How does a small helical protein grip a surface where histidines, serines, acidic side chains and exposed backbone lie among scattered hydrophobic groups? Covering polar atoms costs them their hydrogen bonds to water, so a binder has to offer substitutes while also fitting the nonpolar patches. That is the problem at this site on 6-carboxy-5,6,7,8-tetrahydropterin synthase from Alphaproteobacteria, where strands, loops and helices meet.

Target sequence: MTRVDTYFARPMEITRAVWFEAAHYLHKCDKGQGYTQLHGHSFKMEVTLRGIPGGTNGWVADLAAIGASLEALRSELDHSCLNEIDGLETPSLERLCAWIAARLAPEFSTLAMVRVLRPSLSEDCLLRL

Starting binder, 71 residues: GSELLKLLAESKKNKGEGAAALFKYLARKAFKKGILSEEEYNFFVSIDLESFEEHKEELYAEMRRILEAAQ

Folding the sequences together gives this model.
């Protein structure tokens, strides 16, 4: 067994990330009162798949598939008000992590972690699966 | 309508990425309501933070003009 083969036989984590910008509010405003307590943030969404690389391609996971799924989620979240998205009516970082995991876990059995960050506030939430 | 102008005002009260994020949310709402063309929408949401900060007053003025014309 070569030295490369020894390390290749170990579990590895592959992380993909995308950015989005979104708004959210702390409580609902009545129609006609206008917007109050709206906040906007730049977010980073990171997902990590874990496993021993293998198969015909030597992969932990199909990078093209995870990239496509992340882009679809980014498109739903980007330039939105999170509260208006089904399942994110109370859009804490924890809820957002859970929402992302619920969307990805059926597709990616090796999904290990979901992290959502607000880097300008030095905030993150990590969901381990 | 007045909902969008209030959102514009809320964006103006903020700074940095917060203001930019609210401005782009406003642009998306205006686009979905048919107030912005696709070209206008793409222009407003593609602005990076540095360009947004540099041209903020002009961007707010242009958006206000468009929103007021749609009333």
């Amino acid at each position: 067994m070569t030295r490369v083969d020894t390390y290749f036989a170990r579990p590895m984590e592959i992380t993909r990330a995308v950015w989005f910008e979104a708004a959210h509010y702390l409580h609902k405003c009545d129609k006609g009162q206008g917007y109050t307590q709206l906040h906007g943030h730049s977010f980073k969404m990171e997902v990590t798949l874990r496993g021993i690389p293998g198969g015909t391609n030597g992969w932990v996971a199909d990078l093209a598939a995870i990239g496509a799924s992340l882009e679809a989620l980014r498109s739903e979240l980007d330039h939105s008000c999170l509260n208006e998205i089904d399942g994110l009516e109370t859009p804490s970082l924890e809820r957002l992590c859970a929402w992302i995991a619920a969307r990805l876990a059926p597709e990616f059995s090796t999904l290990a972690m979901v992290r959502v960050l607000r880097p300008s506030l030095s905030e993150d939430c990590l969901l381990r699966l | 309508g007045s909902e969008l102008l209030k959102l514009l005002a809320e964006s103006k009260k903020n700074k940095g990425e917060g203001a930019a994020a609210l401005f782009k949310y406003l642009a998306r709402k205006a686009f979905k309501k048919g107030i912005l063309s696709e070209e206008e929408y793409n222009f407003f949401v593609s602005i990076d933070l540095e360009s947004f900060e540099e041209h903020k007053e002009e961007l707010y003025a242009e958006m206000r003009r468009i929103l007021e014309a749609a009333q």

All structures and binding effects here are computed predictions rather than laboratory measurements. Each candidate carries one replacement in the parent, meaning the best design so far, and is compared with that parent.

## Candidate 1: I47V

For the I47V variant, predicted affinity stays about level with the parent's. Position 47 lies in a binder loop, where neither isoleucine nor the smaller valine makes lasting contact with the target. The binder's Leu7 loses touch with target Tyr35, at no evident cost. The starting design remains the parent.

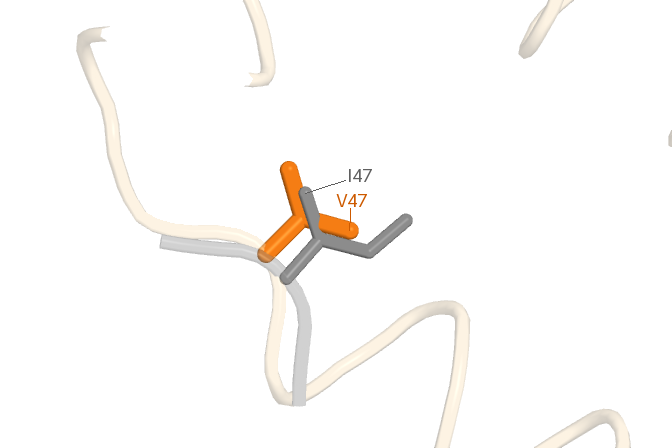
The I47V site, with the old side chain in gray and the new one in orange; target residues, blue in these close-ups, are too distant to appear here. Only one of the repeated predictions is pictured each time, with dashes for its possible hydrogen bonds; the text follows the consensus of the predictions, so the two can differ.

## Candidate 2: L22N

What L22N does, in the prediction, is leave binding much as it was. In the binder's second helix, Leu22 rests against target Leu38, His39 and Gly40. Asparagine still touches Leu38, and its amide hydrogen-bonds to the backbone of Leu38 and Gly40. These polar contacts plausibly offset the lost hydrophobic ones, but the parent is kept.

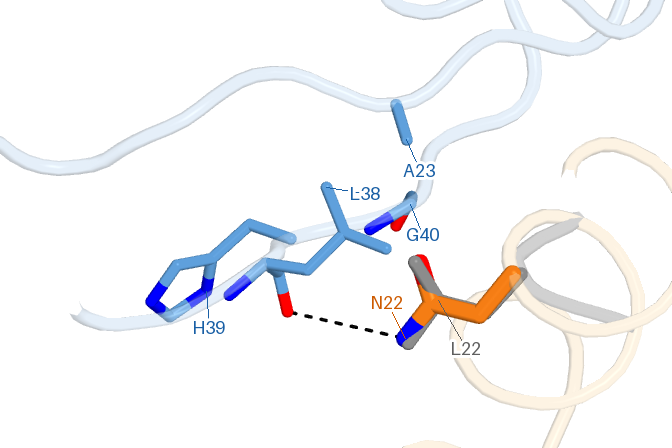
L22N beside target Leu38, His39 and Gly40.

## Candidate 3: E3Q

The E3Q variant is predicted to bind about as well as the parent. Glu3, in the binder's first helix, lies against target Tyr35 and hydrogen-bonds to it. The neutral glutamine touches target Gly32 instead. The original interaction therefore seems dispensable, and the replacement is not adopted.

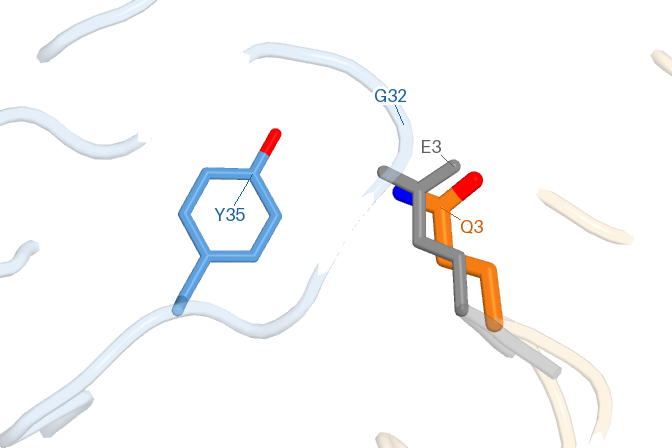
E3Q with target Gly32 and Tyr35.

## Candidate 4: A21E

Here's the takeaway for A21E: predicted binding deteriorates sharply. Ala21, in the binder's second helix, sets its methyl group against target Gly40 and His41. With glutamate, no reliable bound arrangement emerges, so there are no new contacts to read. A long, charged side chain probably cannot fit where the helix approaches the strand so closely. Alanine stays.

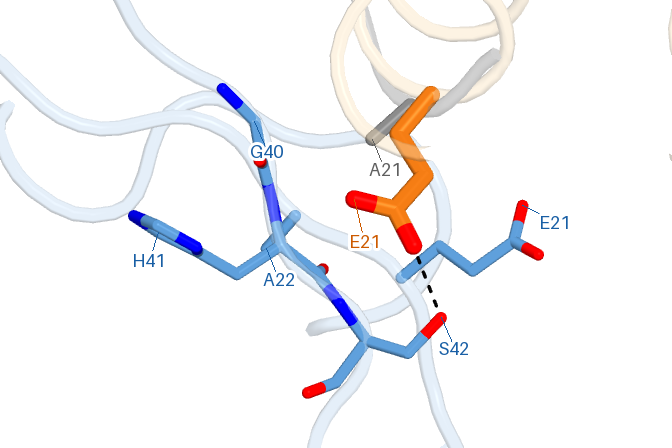
A21E near target Glu21, Gly40, His41 and Ser42.

## Candidate 5: E17Q

In silico, the E17Q variant's affinity declines relative to the parent's. Glu17, in the second helix, touches target Ser42 and Ser120 and hydrogen-bonds to Ser120. Glutamine touches and bonds only to Ser42, while the binder also loses contacts with target Tyr35 and His41. A charged carboxylate generally accepts hydrogen bonds more strongly than an amide, which may explain why glutamate is worth keeping.

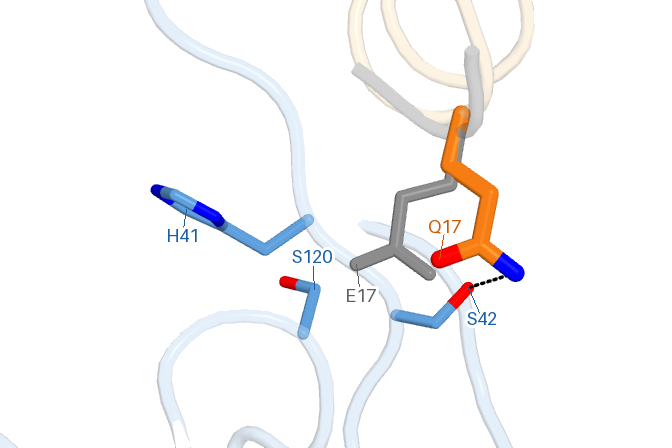
E17Q with target His41, Ser42 and Ser120.

## Candidate 6: L7W

For the L7W variant, predicted affinity falls below the parent's. Leu7, in the first helix, leans on target Tyr35. Tryptophan keeps that contact and reaches target Leu38 as well, so the contacts alone do not explain the decline. The large, rigid indole may be awkward to accommodate, and it is not carried forward.

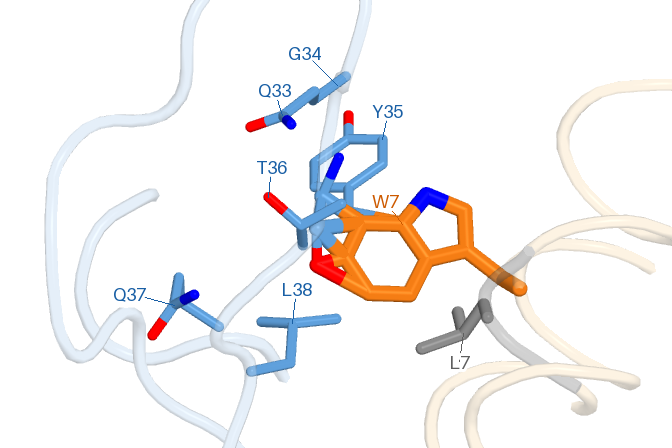
L7W beside the target stretch from Gln33 to Leu38.

## Candidate 7: L7I

What L7I does is boost predicted binding. Where leucine meets target Tyr35, isoleucine meets target Leu38. The binder's Glu10 also comes against Leu38, and its Arg28 gains a hydrogen bond to the backbone of target Glu76. Tryptophan reaches Leu38 too, so the benefit probably lies in how a compact, branched side chain seats the helix. This candidate becomes the parent.

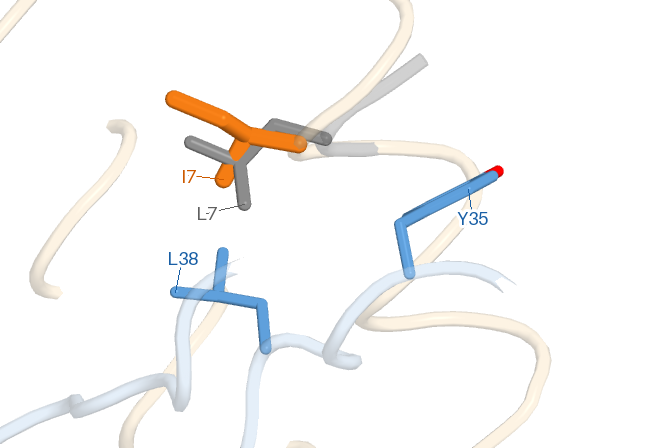
L7I with target Tyr35 and Leu38.

## Candidate 8: Y25Q

The Y25Q variant is predicted to be a far weaker binder than the parent. From the second helix, Tyr25 lies against target Ala23, His79, Ser80 and Cys81 and hydrogen-bonds to Glu84. Glutamine keeps those neighbours but loses the bond. The binder's Glu3 also ends up near the like-charged target Glu84, and its Lys24 no longer rests against target Glu21. A flexible amide seems a poor substitute for a broad ring tipped with a hydroxyl, so tyrosine stays.

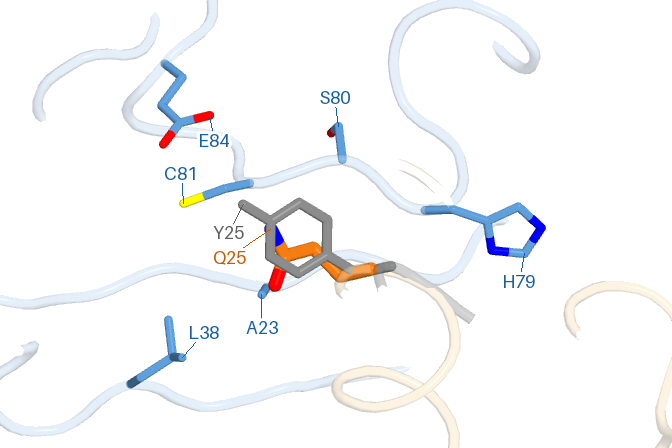
Y25Q among target Ala23, His79, Ser80, Cys81 and Glu84.

## Candidate 9: A21L

Here's the takeaway for A21L: predicted binding deteriorates greatly. The binder's Ala21 fits against target Gly40 and His41, whereas leucine yields no trustworthy model of the complex. Since a charged and a hydrophobic replacement fare alike, their shared bulk is the likely trouble. The parent is unchanged.

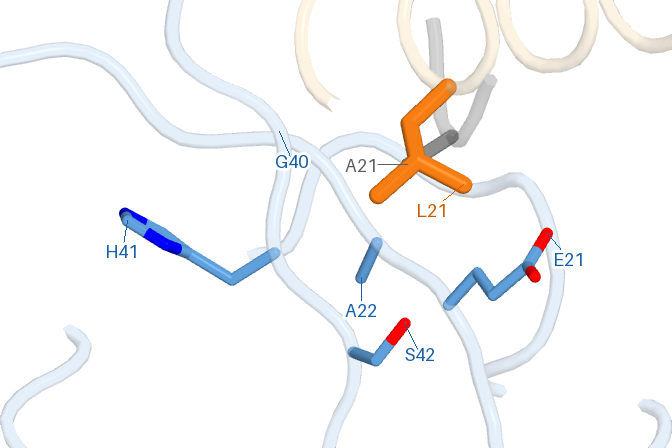
A21L near target Glu21, Gly40, His41 and Ser42.

## Candidate 10: L22I

In silico, the L22I variant's affinity improves over the parent's. Isoleucine keeps leucine's contacts with target Leu38 and His39 but leaves Gly40. The binder's Glu10 and Asn14 now hydrogen-bond to the backbone of Leu38. Its Tyr25 trades contact with target His79 for Glu84, and its Ala21 parts from target His41. Moving the side chain's branch point may let the binder settle better against the exposed backbone while keeping hydrophobic contact. The new parent is L7I/L22I.

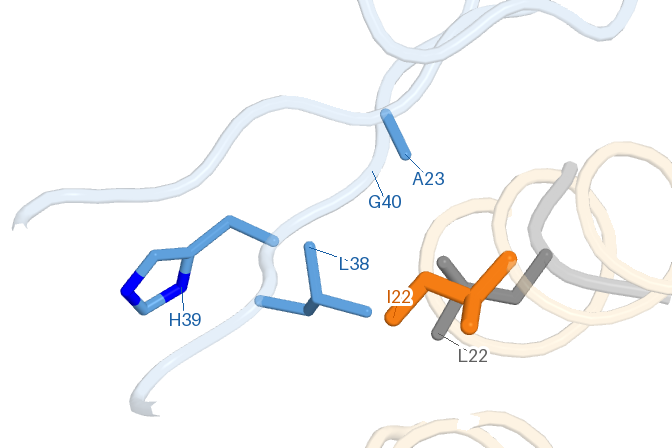
L22I beside target Leu38, His39 and Gly40.

## Candidate 11: E17Y

For the E17Y variant, predicted affinity falls far below the parent's. Tyrosine touches target Ser42 and Ser120 but does not reproduce glutamate's hydrogen bond to Ser120. The binder's Arg28 also loses its bond to the backbone of target Ser75. As with glutamine, losing the carboxylate seems costly, and the ring's bulk may add to the penalty. Glutamate is retained.

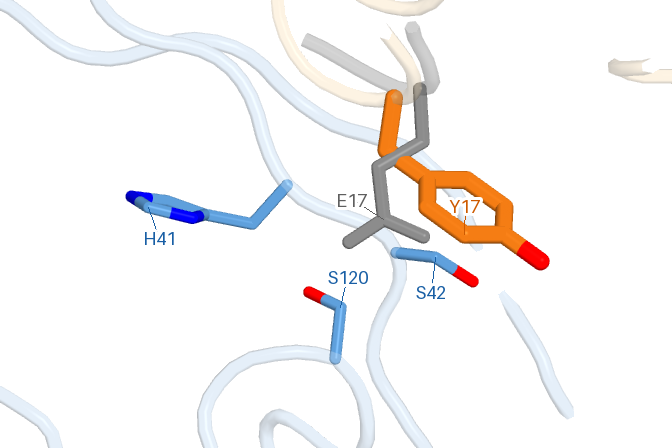
E17Y with target His41, Ser42 and Ser120.

## Candidate 12: R28K

What R28K does, basically, is leave predicted binding as it was. Arg28, in the second helix, lies against target His79 and hydrogen-bonds to the backbone of Ser75, Glu76 and Asp78. Lysine preserves all of this except the Glu76 bond. Either long, positive side chain appears to suit these backbone carbonyls, and the parent keeps arginine.

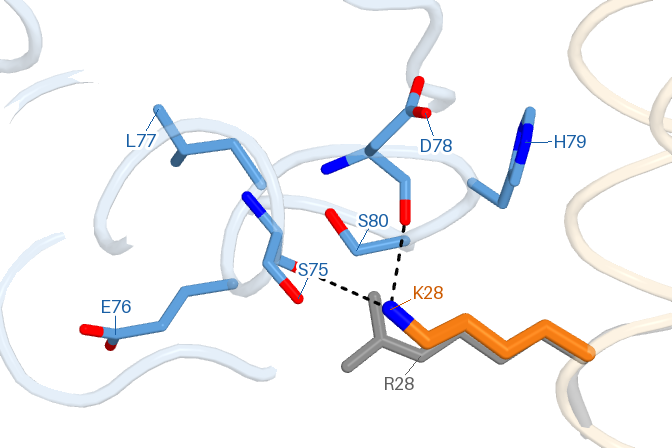
R28K beside target Ser75, Glu76, Asp78 and His79.

## Candidate 13: K6E

The K6E variant is, by prediction, little different from the parent in binding. In this parent, Lys6 of the first helix touches target Gln33 and hydrogen-bonds to its side chain and backbone. Glutamate only grazes Gln33, Gly34 and Tyr35. Even reversing the charge has little effect, suggesting that lysine's bonds are worth little more than bonds to water. The parent stands.

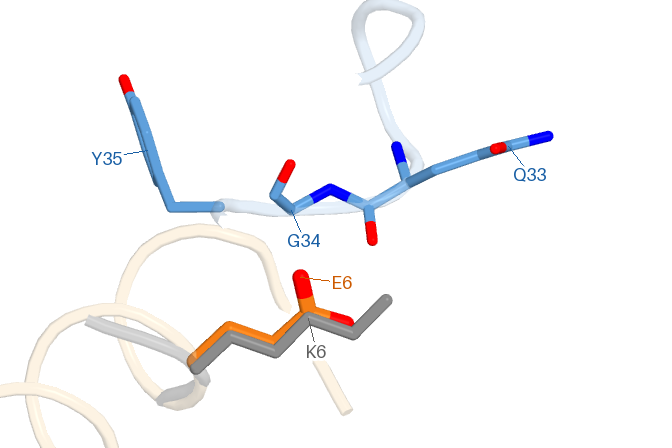
K6E with target Gln33, Gly34 and Tyr35.

## Candidate 14: V45L

Here's the takeaway for V45L: predicted binding weakens. Val45, in the binder's third helix, touches target His79, as does leucine. However, the binder's Lys24 no longer rests against target Glu21, and its Arg28 loses the backbone bond to target Glu76. Both also flank His79, so the longer leucine may disturb a shared fit. Valine stays.

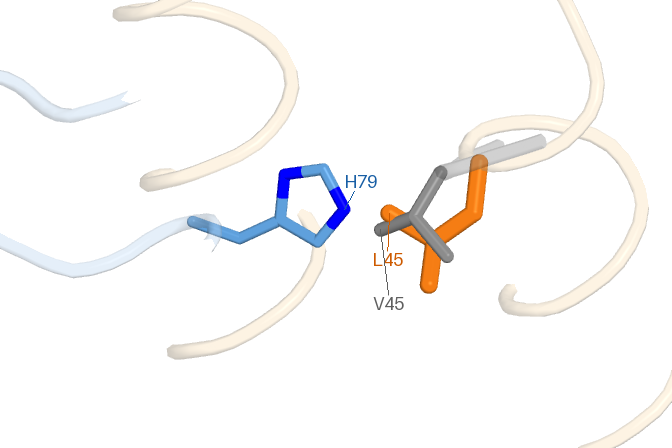
V45L against target His79.

## Candidate 15: E17L

In silico, the E17L variant's affinity drops relative to the parent's. Leucine touches target Ser42 but cannot hydrogen-bond to Ser120, and the binder's Lys24 stops leaning on target Glu21. Amide, aromatic and aliphatic replacements all lose both the charge and the Ser120 bond. Either loss could be responsible, and the parent keeps glutamate.

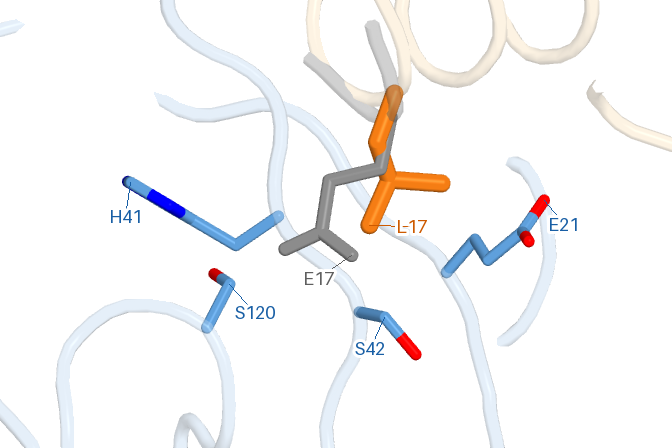
E17L with target Glu21, His41, Ser42 and Ser120.

## Candidate 16: E10Q

For the E10Q variant, predicted affinity stays roughly level. Glu10, in the first helix, touches target Leu38 and hydrogen-bonds to its backbone. Glutamine does the same, also touching target Tyr35 and Thr36 and bonding to the Thr36 backbone. Elsewhere, binder Tyr41 gains a bond to target His79, while binder Tyr25 loses one to target Tyr35. The charge at position 10 seems unnecessary, but the added contacts bring no clear gain, so the parent stands.

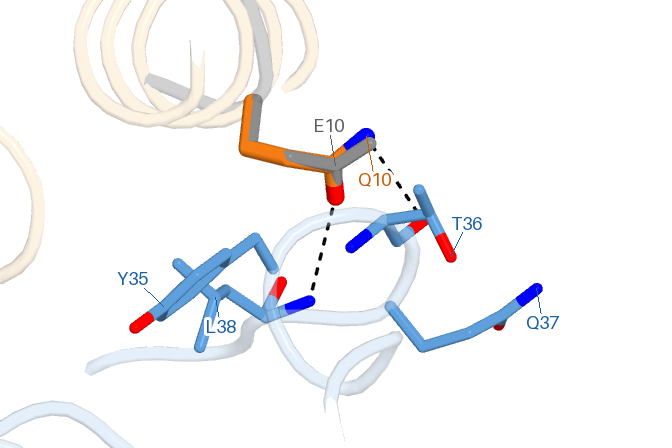
E10Q beside target Tyr35, Thr36, Gln37 and Leu38.

## Candidate 17: G18L

What G18L does is reduce predicted binding severely. Gly18, in the second helix, only brushes target Gly40, and leucine makes fuller contact there. The binder's Glu17 gains bonds to target Ser42, but its Glu3 parts from target Tyr35 and its Glu10 loses the bond to the target's Leu38 backbone. The added side chain probably acts as a wedge, shifting the binder away from its other contacts. Glycine stays.

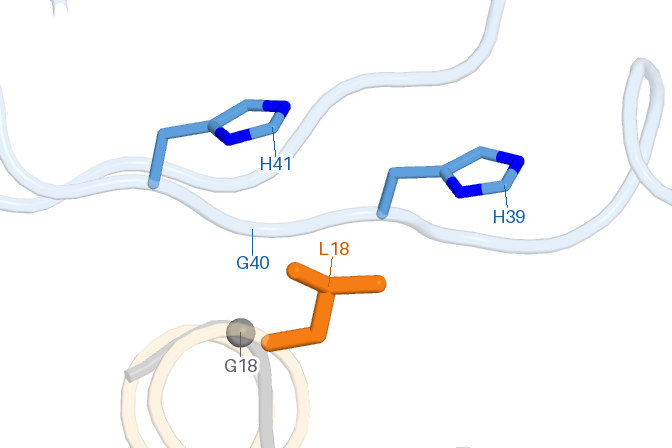
G18L with target His39, Gly40 and His41.

## Candidate 18: K6V

The K6V variant is expected to bind much like the parent. Valine gives up lysine's bonds to target Gln33 and touches target Tyr35 instead. The binder's Glu3 stops resting on Tyr35 and forms a salt bridge with target Lys28, while its Glu10 loses the backbone bond to target Leu38. Position 6 again appears permissive, and the replacement is not adopted.

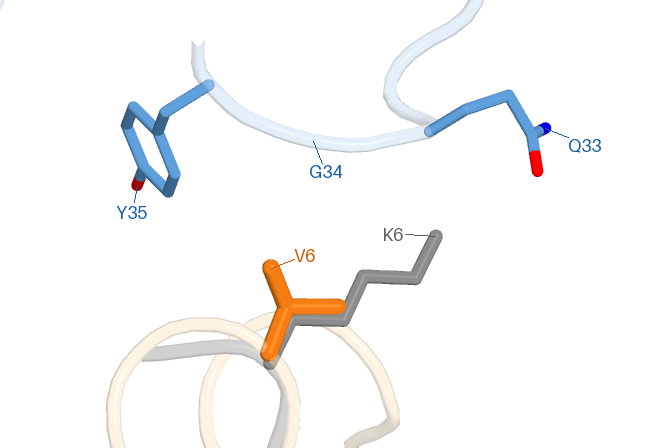
K6V with target Gln33, Gly34 and Tyr35.

## What the target asks of a binder

The best design overall is L7I/L22I. Its interface is modelled with confidence, and it is predicted to bind far better than the starting design.

Final sequence: GSELLKILAESKKNKGEGAAAIFKYLARKAFKKGILSEEEYNFFVSIDLESFEEHKEELYAEMRRILEAAQ

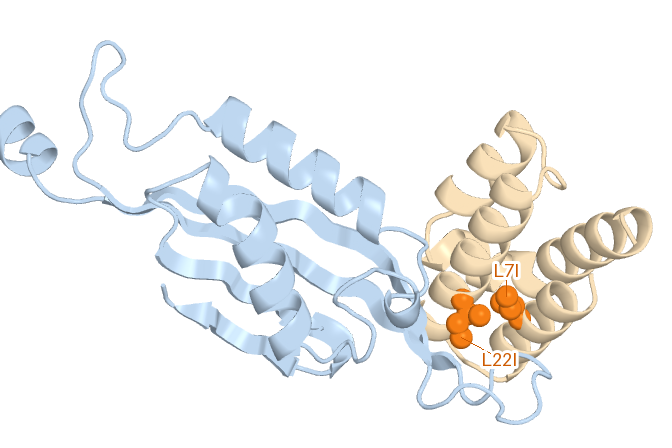
The whole final complex, with the target in pale blue, the binder in pale orange and the side chains that differ from the start as orange spheres.

The predictions favor a binder whose second helix carries the interface. Gly18 and Ala21 face target Gly40, where there appears to be room only for the smallest residues. Binder position 17 prefers glutamate, bonded to target Ser120. Position 25 prefers tyrosine, whose ring lies against target Ala23, Ser80 and Cys81 and whose hydroxyl reaches Glu84 and Tyr35. At position 28, either arginine or lysine serves the target backbone around Ser75 and Asp78. Binder Lys24 and Lys29 form salt bridges with target Glu21 and Glu84, respectively, though their importance is untested.

Around target Leu38, the predictions favor isoleucine at binder positions 7 and 22, with Glu10 and Asn14 bonding to the backbone. Beside target His79, they favor valine over leucine at position 45. Binder positions 3, 6, 10 and 47 tolerate the replacements tried.

The changes to avoid, by these predictions, are added bulk at positions 18 and 21, tryptophan at 7, and loss of the carboxylate at 17 or the tyrosine at 25. Close fit and well-placed polar groups appear to matter more to this target than larger side chains or additional contacts.